# A minibinder interface with a phage head-tail joining protein

The starting design is a helical minibinder of 84 residues that rests its second and fourth helices against a phage head-tail joining protein from an unclassified Bradyrhizobium. All structures and binding outcomes described here are computed, not measured.

Target sequence, possibly one domain of the protein: MWTKSDLDKLDAAIATGASSVQFGSGDNAHRTEFRSLEQMLTIRRLIIADVYGTTSPVTYVSHTRD

Starting design: SNARALIAEMKRQGPAAPKYLVQFIRRVFGGNENPSLDELREQLEEIEEMRKAYEAFPPSPEVRRQLRHVDDLKDIVERRIAAQ

Structure prediction before any mutation:
């Protein structure tokens, strides 16, 4: 299950142009290498849905904040 | 603005290349790990300029895909503003 911390790490990687992100913490930490910005944004949408429990929220419906 | 030259290139060559958003991120976000609130607000302004540039093209699946990615970038910046 993805967490808000995982989303924060992915957002920081996108903003800095990094292609490798370490998800999780402690003994459950693992590193994922992304092939493209499009892949990172696709995974980001999955994380958003998991963390906030929402459907495809993009421009069609207002997001639940925070 | 940091996005102006990129938008001009996109208008000349067409919106199909996904690398414009990668170049946009490089120019507008600049690898800045700790942007200020003022910098984050400027980034939102640059993102809106990029949205307008894509919206000026005829609608197509590719333009719609890129607009979705622009919305994702906006959400990233808005979350960082909210964390201030």
């Amino acid at each position: 299950m993805w967490t808000k911390s995982d989303l924060d790490k992915l957002d920081a990687a996108i903003a800095t142009g990094a292609s490798s992100v370490q998800f999780g913490s402690g003994d459950n930490a693992h590193r994922t290498e992304f092939r493209s910005l499009e892949q990172m944004l696709t995974i980001r949408r999955l994380i958003i849905a998991d963390v906030y429990g929402t459907t495809s929220p993009v421009t069609y419906v207002s997001h639940t904040r925070d | 603005s940091n996005a102006r030259a990129l938008i001009a290139e996109m208008k000349r060559q067409g919106p199909a290349a996904p690398k414009y958003l990668v170049q946009f991120i490089r120019r507008v976000f600049g690898g800045n790990e700790n942007p200020s609130l003022d910098e984050l607000r400027e980034q939102l302004e640059e993102i809106e300029e990029m949205r307008k540039a894509y919206e000026a093209f005829p609608p197509s699946p590719e333009v719609r895909r890129q607009l979705r990615h622009v919305d994702d970038l906006k959400d990233i910046v808005e979350r960082r503003i909210a964390a201030q």

On binder helix 2, Val22 and Ile25 lie against target Leu37, and Phe29 covers target Ala15. Glu33, in the following loop, meets target Thr16. On binder helix 4, His69 and Asp72 contact target Leu41, while Ile76 sits among target Asp11, Ile14 and Arg44. Binder Asp72 and Asp75 form salt bridges with target Arg45 and Arg44, respectively, and binder Arg68 leans on target Arg45 despite their shared charge. Binder Arg79 rests on target Leu7 and pairs with target Asp8 and Asp11, close to the target's positive Lys4 and Arg44.

Each variant is built on the best design so far, the incumbent, and compared with it.

## Helix 4 and the target's charged surface

Bearing the p.Arg79Tyr substitution, the binder is predicted to bind the target far less strongly. Tyrosine keeps the contact with target Leu7, lies against target Lys4 and Tyr52, and hydrogen-bonds to the latter. However, the salt bridges to target Asp8 and Asp11 vanish, and binder Asp75 no longer packs against target Arg44. The neutral ring's new contacts apparently cannot replace the charge pairing, and the starting design remains the incumbent.

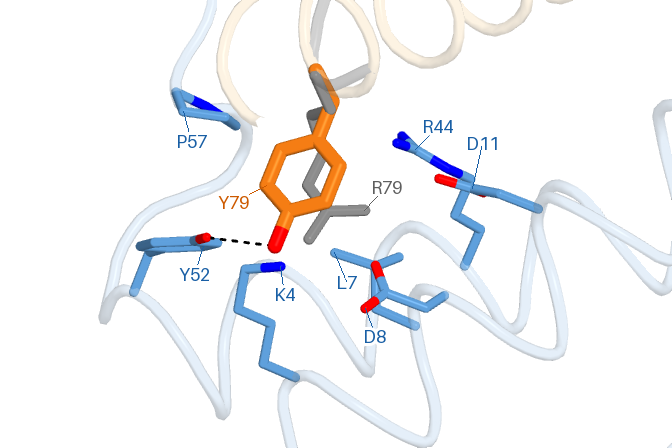
Binder p.Arg79Tyr near target Leu7, Asp8, Asp11 and Tyr52, with the old binder laid onto the new pose, the old side chain gray, the new one orange and target residues blue. Only one of the repeated predictions is pictured each time, with dashes for its possible hydrogen bonds; the description keeps to bonds found in a majority of the models.

The p.Arg65Lys change seems to do essentially nothing to predicted binding. Arginine at this helix 4 position only grazes target Glu38, whereas lysine forms a salt bridge with it. The new pair may repay little more than the cost of taking both charges out of water. The mutation is not kept.

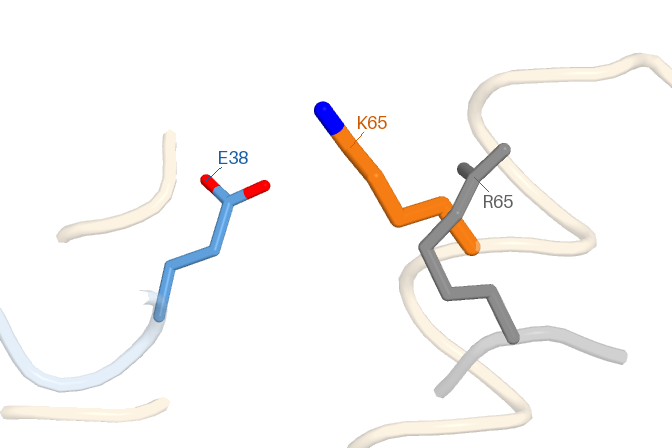
Binder p.Arg65Lys beside target Glu38.

For p.Leu21Met, p.Phe29Val and p.His69Trp together, the computed call is that binding is down. Binder residue 21 loses its faint contact with target Leu37, and Val29 scarcely reaches target Ala15, which the phenyl ring covered. Binder Trp69 retains target Leu41 and adds target Glu38, and binder Gly31 gains a backbone hydrogen bond to target Ala15. Lost nonpolar packing on helix 2 may outweigh these gains, but no mutation is isolated, and none is retained.

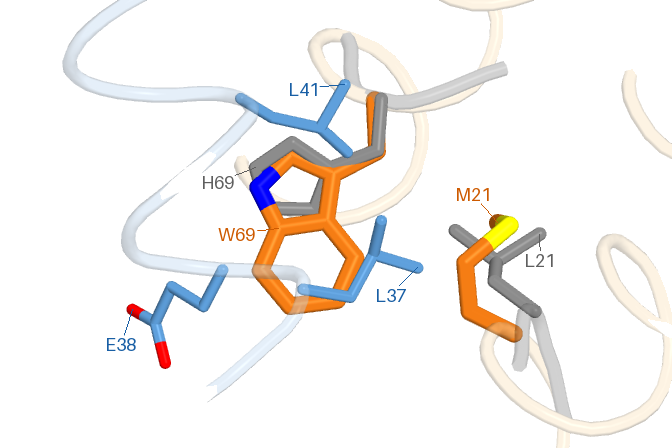
Binder p.His69Trp and p.Leu21Met with target Leu37, Glu38 and Leu41.

Per the model, p.His69Lys probably enhances recognition of the target. Like histidine, lysine lies against target Leu41, but it also reaches target Glu38 and forms a salt bridge. A flexible hydrocarbon stem with a positive tip plausibly suits this pairing of a nonpolar and an acidic residue, at least in this background. The variant becomes the incumbent.

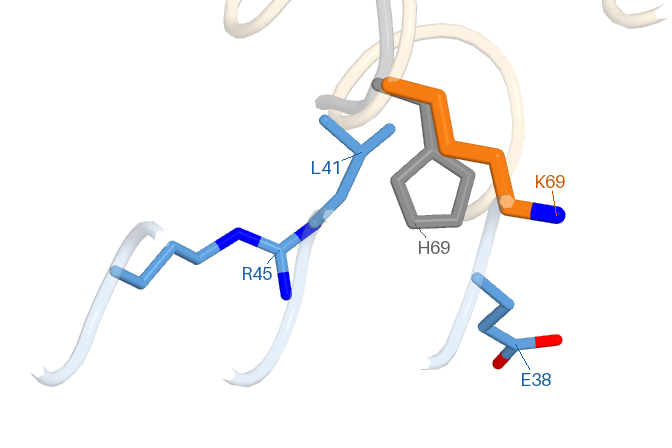
Binder p.His69Lys with target Glu38, Leu41 and Arg45.

## The face shared by helix 2, its loop and helix 4

With p.Leu21Asn, p.Phe29Tyr, p.Lys69Arg and p.Arg79Gln, predicted binding comes out far weaker than for the incumbent. The binder cannot be placed reliably, so its new contacts are unknown. Glutamine lacks the charge that paired binder Arg79 with target Asp8 and Asp11, and the helix 2 mutations add polarity where the incumbent faces target Leu37 and Ala15. Either could contribute, and the set is discarded.

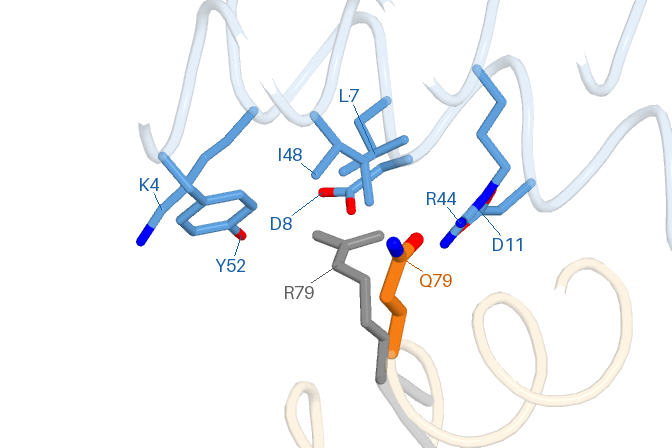
Binder p.Arg79Gln, laid onto the earlier design's pose, near target Leu7, Asp8 and Asp11.

Modeling suggests that combining p.Val22Ile, p.Glu33Phe, p.Lys69Met and p.Ile76Thr greatly loosens binding relative to the incumbent. Again no dependable arrangement emerges. Methionine cannot keep the salt bridge to target Glu38, and threonine offers a smaller, more polar surface to the site around target Ile14. Added bulk near target Leu37 and Thr16 may also matter. The incumbent stands.

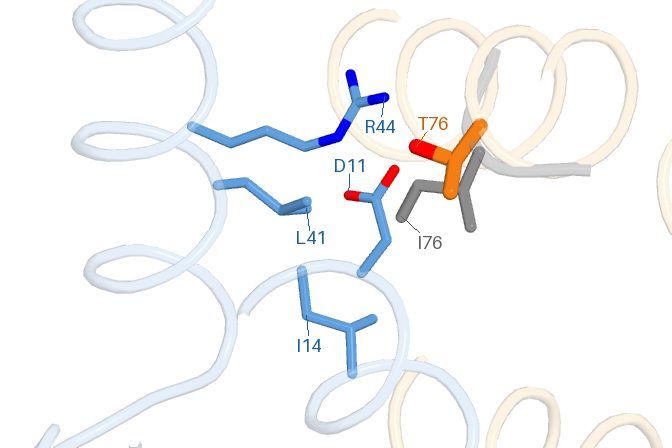
Binder p.Ile76Thr, superposed on the earlier design's pose, among target Asp11, Ile14, Leu41 and Arg44.

Bearing the p.Gln23Glu, p.Ile25Val and p.Glu33Pro substitutions, the binder is expected to bind the target more strongly. Binder residue 23 has no stable target contact before or after. Val25 touches target Ile14 and Leu37 more lightly than isoleucine did, and Pro33 only brushes target Thr16. Elsewhere, binder Phe29 gains packing against target Ile14, as does binder Asp72 against target Arg45. A smaller side chain and a stiffer loop might let these neighbors settle, although the mutated residues' own contacts do not explain the gain. All three mutations enter the incumbent alongside Lys69.

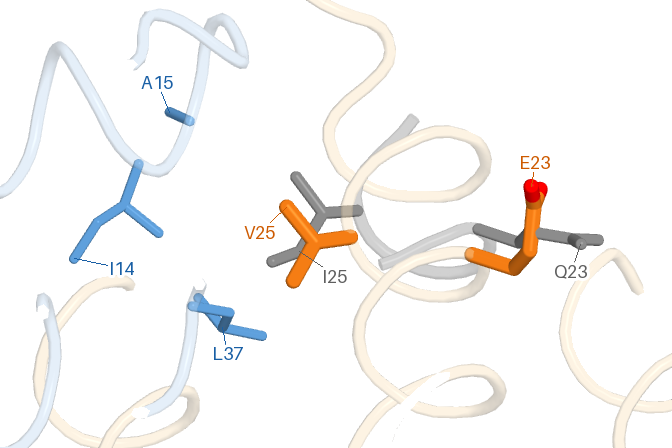
Binder p.Ile25Val and p.Gln23Glu with target Ile14, Ala15 and Leu37.

The combined p.Glu45Ala, p.Ala56Gly and p.Lys69His change seems to leave predicted binding about where it was. Binder residues 45 and 56 lie on helix 3 and make no lasting contact with the target. Binder His69 still lies against target Glu38 and Leu41 but gives up the salt bridge. Either that bridge matters little here or the helix 3 mutations offset its loss. The incumbent is unchanged and keeps Lys69.

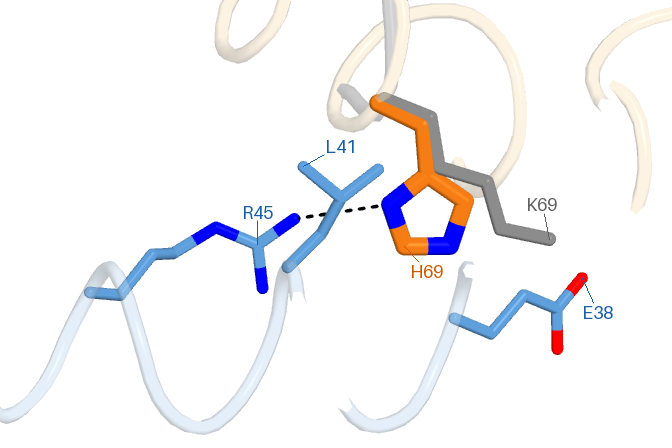
Binder p.Lys69His beside target Glu38, Leu41 and Arg45.

The prediction for p.Leu21Phe, p.Phe29Asp, p.Asp75Ser and p.Arg80Asn is that binding is sharply down. No trustworthy complex is obtained. In the incumbent, binder Phe29 covers target Ile14 and Ala15, a nonpolar patch probably ill suited to a carboxylate, and binder Asp75 makes a salt bridge to target Arg44 that serine cannot reproduce. Binder Leu21 and Arg80 have only marginal contacts to lose. The effects cannot be separated, and all four mutations are dropped.

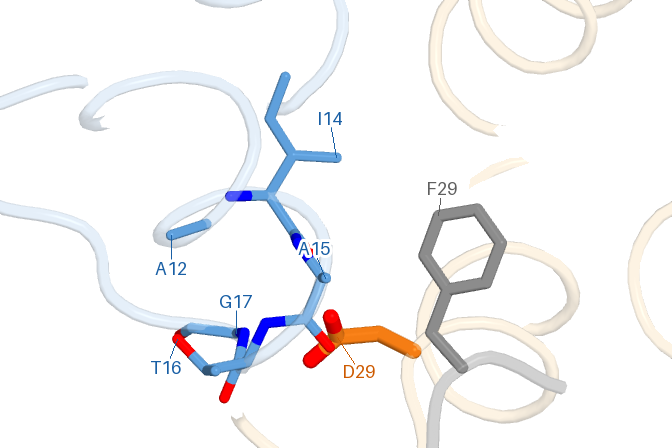
Binder p.Phe29Asp, laid onto the earlier design's pose, near target Ile14, Ala15 and Thr16.

## The target patch from Leu7 to Thr16

Per the model, p.Arg79Tyr, now made in the updated incumbent, probably impairs recognition of the target severely. Tyrosine lies against target Lys4 and Leu7 and this time hydrogen-bonds to target Asp8. The salt bridges to target Asp8 and Asp11 are again lost, as is the packing of binder Asp75 against target Arg44. A neutral hydrogen bond appears to be a poor substitute for arginine's charged group, and the mutation is rejected.

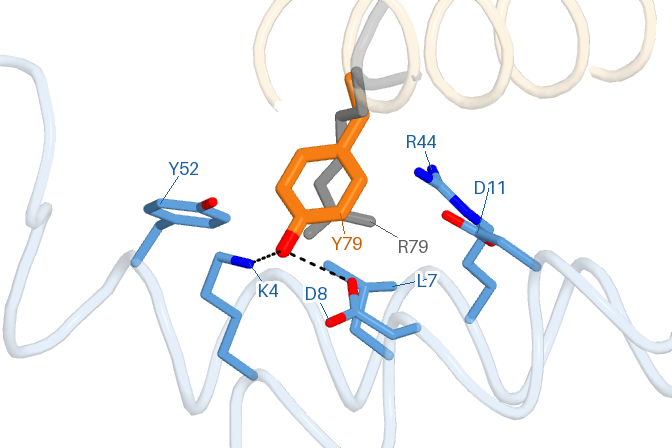
Binder p.Arg79Tyr with target Lys4, Leu7, Asp8 and Asp11.

With p.Phe29Tyr, p.Pro33Val and p.Leu73Gly, computed binding comes out far weaker than for the incumbent, which is retained. The variant's position on the target is uncertain. Tyrosine adds a hydroxyl to the ring that faced target Ile14 and Ala15, and valine removes proline's constraint from the loop near target Thr16. Binder Leu73 only grazed target Ile14, but glycine there could destabilize helix 4, so the cause may lie in the fold as well as the interface.

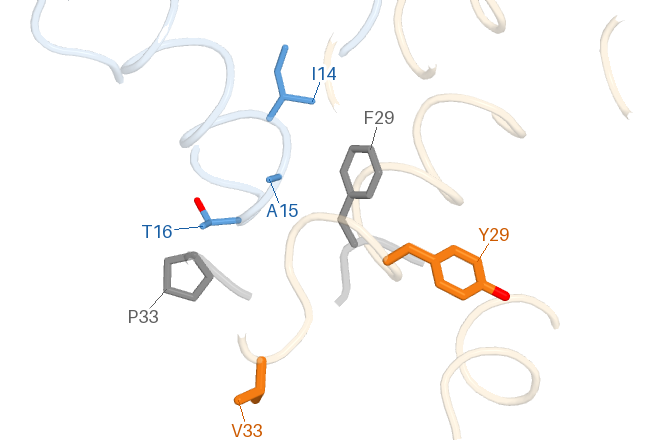
Binder p.Phe29Tyr and p.Pro33Val, superposed on the earlier design's pose, with target Ile14, Ala15 and Thr16.

Modeling suggests that p.Arg68Pro, p.Asp75Tyr, p.Ile76Glu and p.Arg79Val together greatly loosen binding versus the incumbent. No reliable docking results, and each mutation replaces a contact residue on helix 4. The side chains that formed salt bridges to target Asp8, Asp11 and Arg44 are gone, and an acid replaces the isoleucine that lay against target Ile14. Proline may also distort the helix opposite target Arg45. None of these mutations is carried forward.

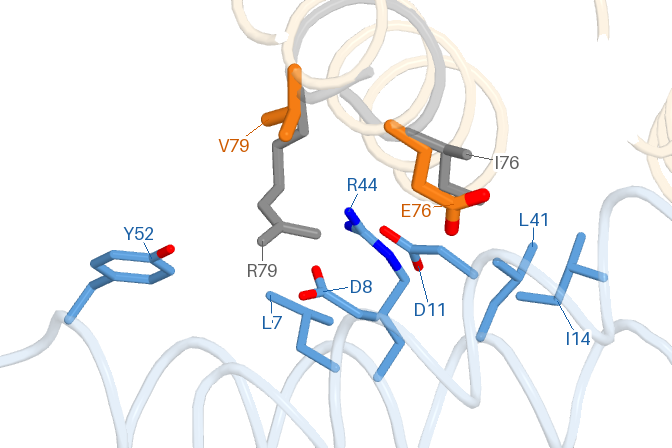
Binder p.Arg79Val and p.Ile76Glu, laid onto the earlier design's pose, near target Asp8, Asp11, Ile14 and Arg44.

Bearing p.Asn32Glu, p.Glu55Arg, p.Leu73Met and p.Arg79Lys, the binder is predicted to bind far less strongly. Its placement is too doubtful to assign contacts. Previously, binder Asn32 brushed target Ala15 and Thr16, binder Leu73 brushed target Ile14, and binder Glu55 had no steady partner on the target. Lysine preserves the charge at position 79 but may not span target Asp8 and Asp11 as arginine's broad guanidinium group does. The three accompanying mutations leave this explanation unproven, and the variant is set aside.

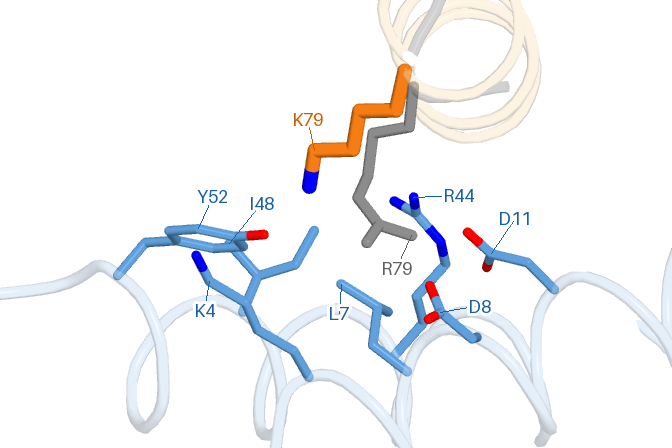
Binder p.Arg79Lys, superposed on the earlier design's pose, near target Leu7, Asp8 and Asp11.

The p.Arg79Glu change seems to hurt predicted binding badly. The binder adopts a different pose, in which Glu79 pairs with target Arg45 and no longer meets target Leu7, Asp8 or Asp11. Repulsion from the two aspartates plausibly disfavors the original arrangement, suggesting that they govern this site more than the nearby basic residues do. Arg79 stays.

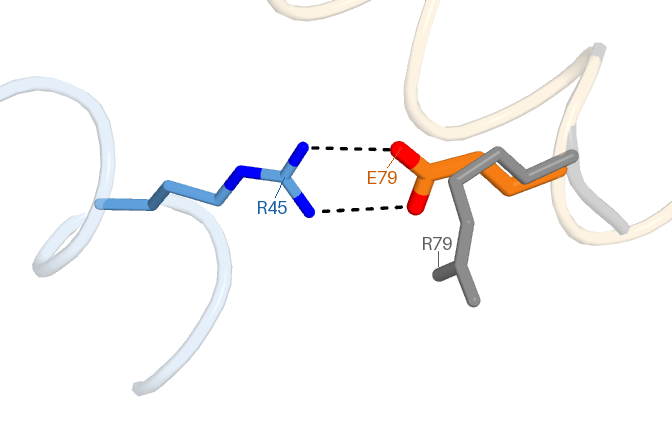
Binder p.Arg79Glu with target Arg45, the old binder laid onto the new pose.

## Contacts around target Leu37 to Arg45

For p.Leu21Ile, p.Arg65Tyr and p.Ile76Asp, the computed call is that binding is far down. The complex has no well-defined geometry. Binder Leu21 and Arg65 only skimmed target Leu37 and Glu38, respectively, whereas binder Ile76 nestled among target Asp11, Ile14 and Arg44. Aspartate would remove that nonpolar packing and bring a like charge toward target Asp11, making it a likely, though not isolated, cause. The incumbent is retained.

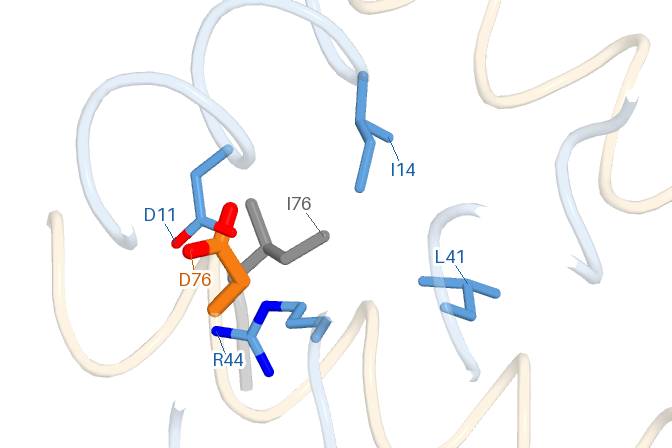
Binder p.Ile76Asp, laid onto the earlier design's pose, among target Asp11, Ile14, Leu41 and Arg44.

Per the model, the combination of p.Pro15Ser, p.Glu46Asp, p.Lys69His and p.Arg80Ser probably enhances recognition of the target. Binder residues 15 and 46 have no stable target contact in either form, and residue 80 loses a faint one with target Ala15. Binder His69 keeps target Leu41 but gives up both the packing and the salt bridge with target Glu38. Meanwhile, binder Arg68 gains a backbone hydrogen bond with target Arg45, and binder Asp72 ceases to pack against target Leu41. These contacts do not readily explain the improvement, and no single mutation can be credited. The variant becomes the incumbent.

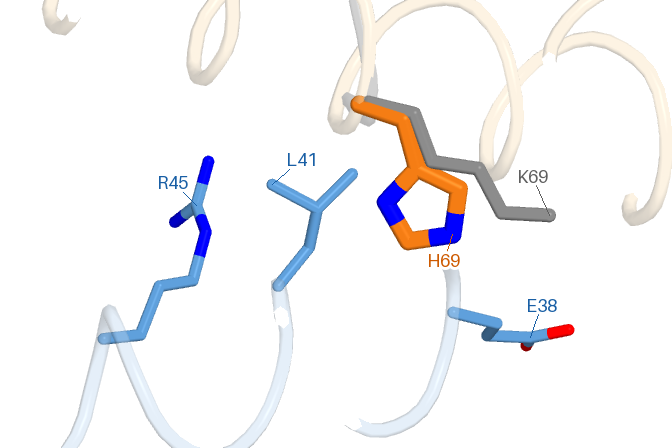
Binder p.Lys69His with target Glu38, Leu41 and Arg45.

## The whole interface

This last incumbent is the best design overall, with a confidently modeled interface and predicted binding far better than that of the starting design. It carries p.Pro15Ser, p.Gln23Glu, p.Ile25Val, p.Glu33Pro, p.Glu46Asp and p.Arg80Ser, and position 69 has returned to histidine.

Final design: SNARALIAEMKRQGSAAPKYLVEFVRRVFGGNPNPSLDELREQLEDIEEMRKAYEAFPPSPEVRRQLRHVDDLKDIVERSIAAQ

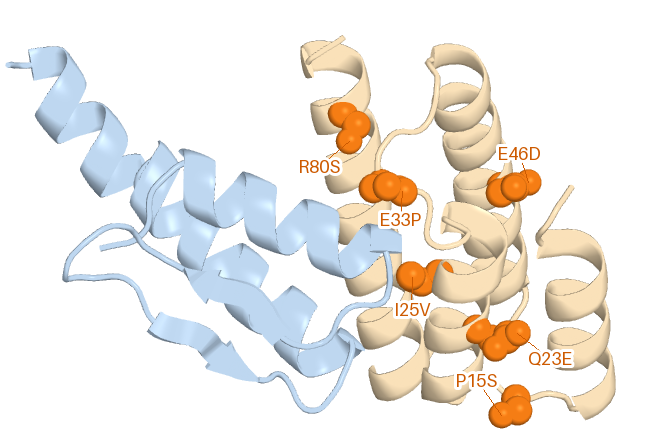
The final complex, with the target pale blue, the binder pale orange and side chains that differ from the start as orange spheres.

The predictions most clearly favor arginine at binder position 79, facing target Asp8 and Asp11, since tyrosine or glutamate alone is very costly there. They also favor nonpolar cover for target Ile14 and Ala15, supplied by binder Ile76 and Phe29, although this evidence comes from combined mutations. In the final model, aliphatic side chains at binder positions 21, 22 and 25 meet target Leu37, binder Leu73 meets target Leu41, and binder Pro33 rests on target Thr16. Acids at binder positions 72 and 75 answer target Arg45 and Arg44. Position 69 accepts histidine or lysine against target Leu41, and a salt bridge to target Glu38 appears optional.

Besides replacement of Arg79, the predictions disfavor variants that include a polar or acidic residue at binder position 76, a smaller or more polar one at 29, loss of the acid at 75, or proline or glycine within helix 4. Overall, they favor an intact helix 4 whose charges complement the target's, supported by nonpolar packing from helix 2.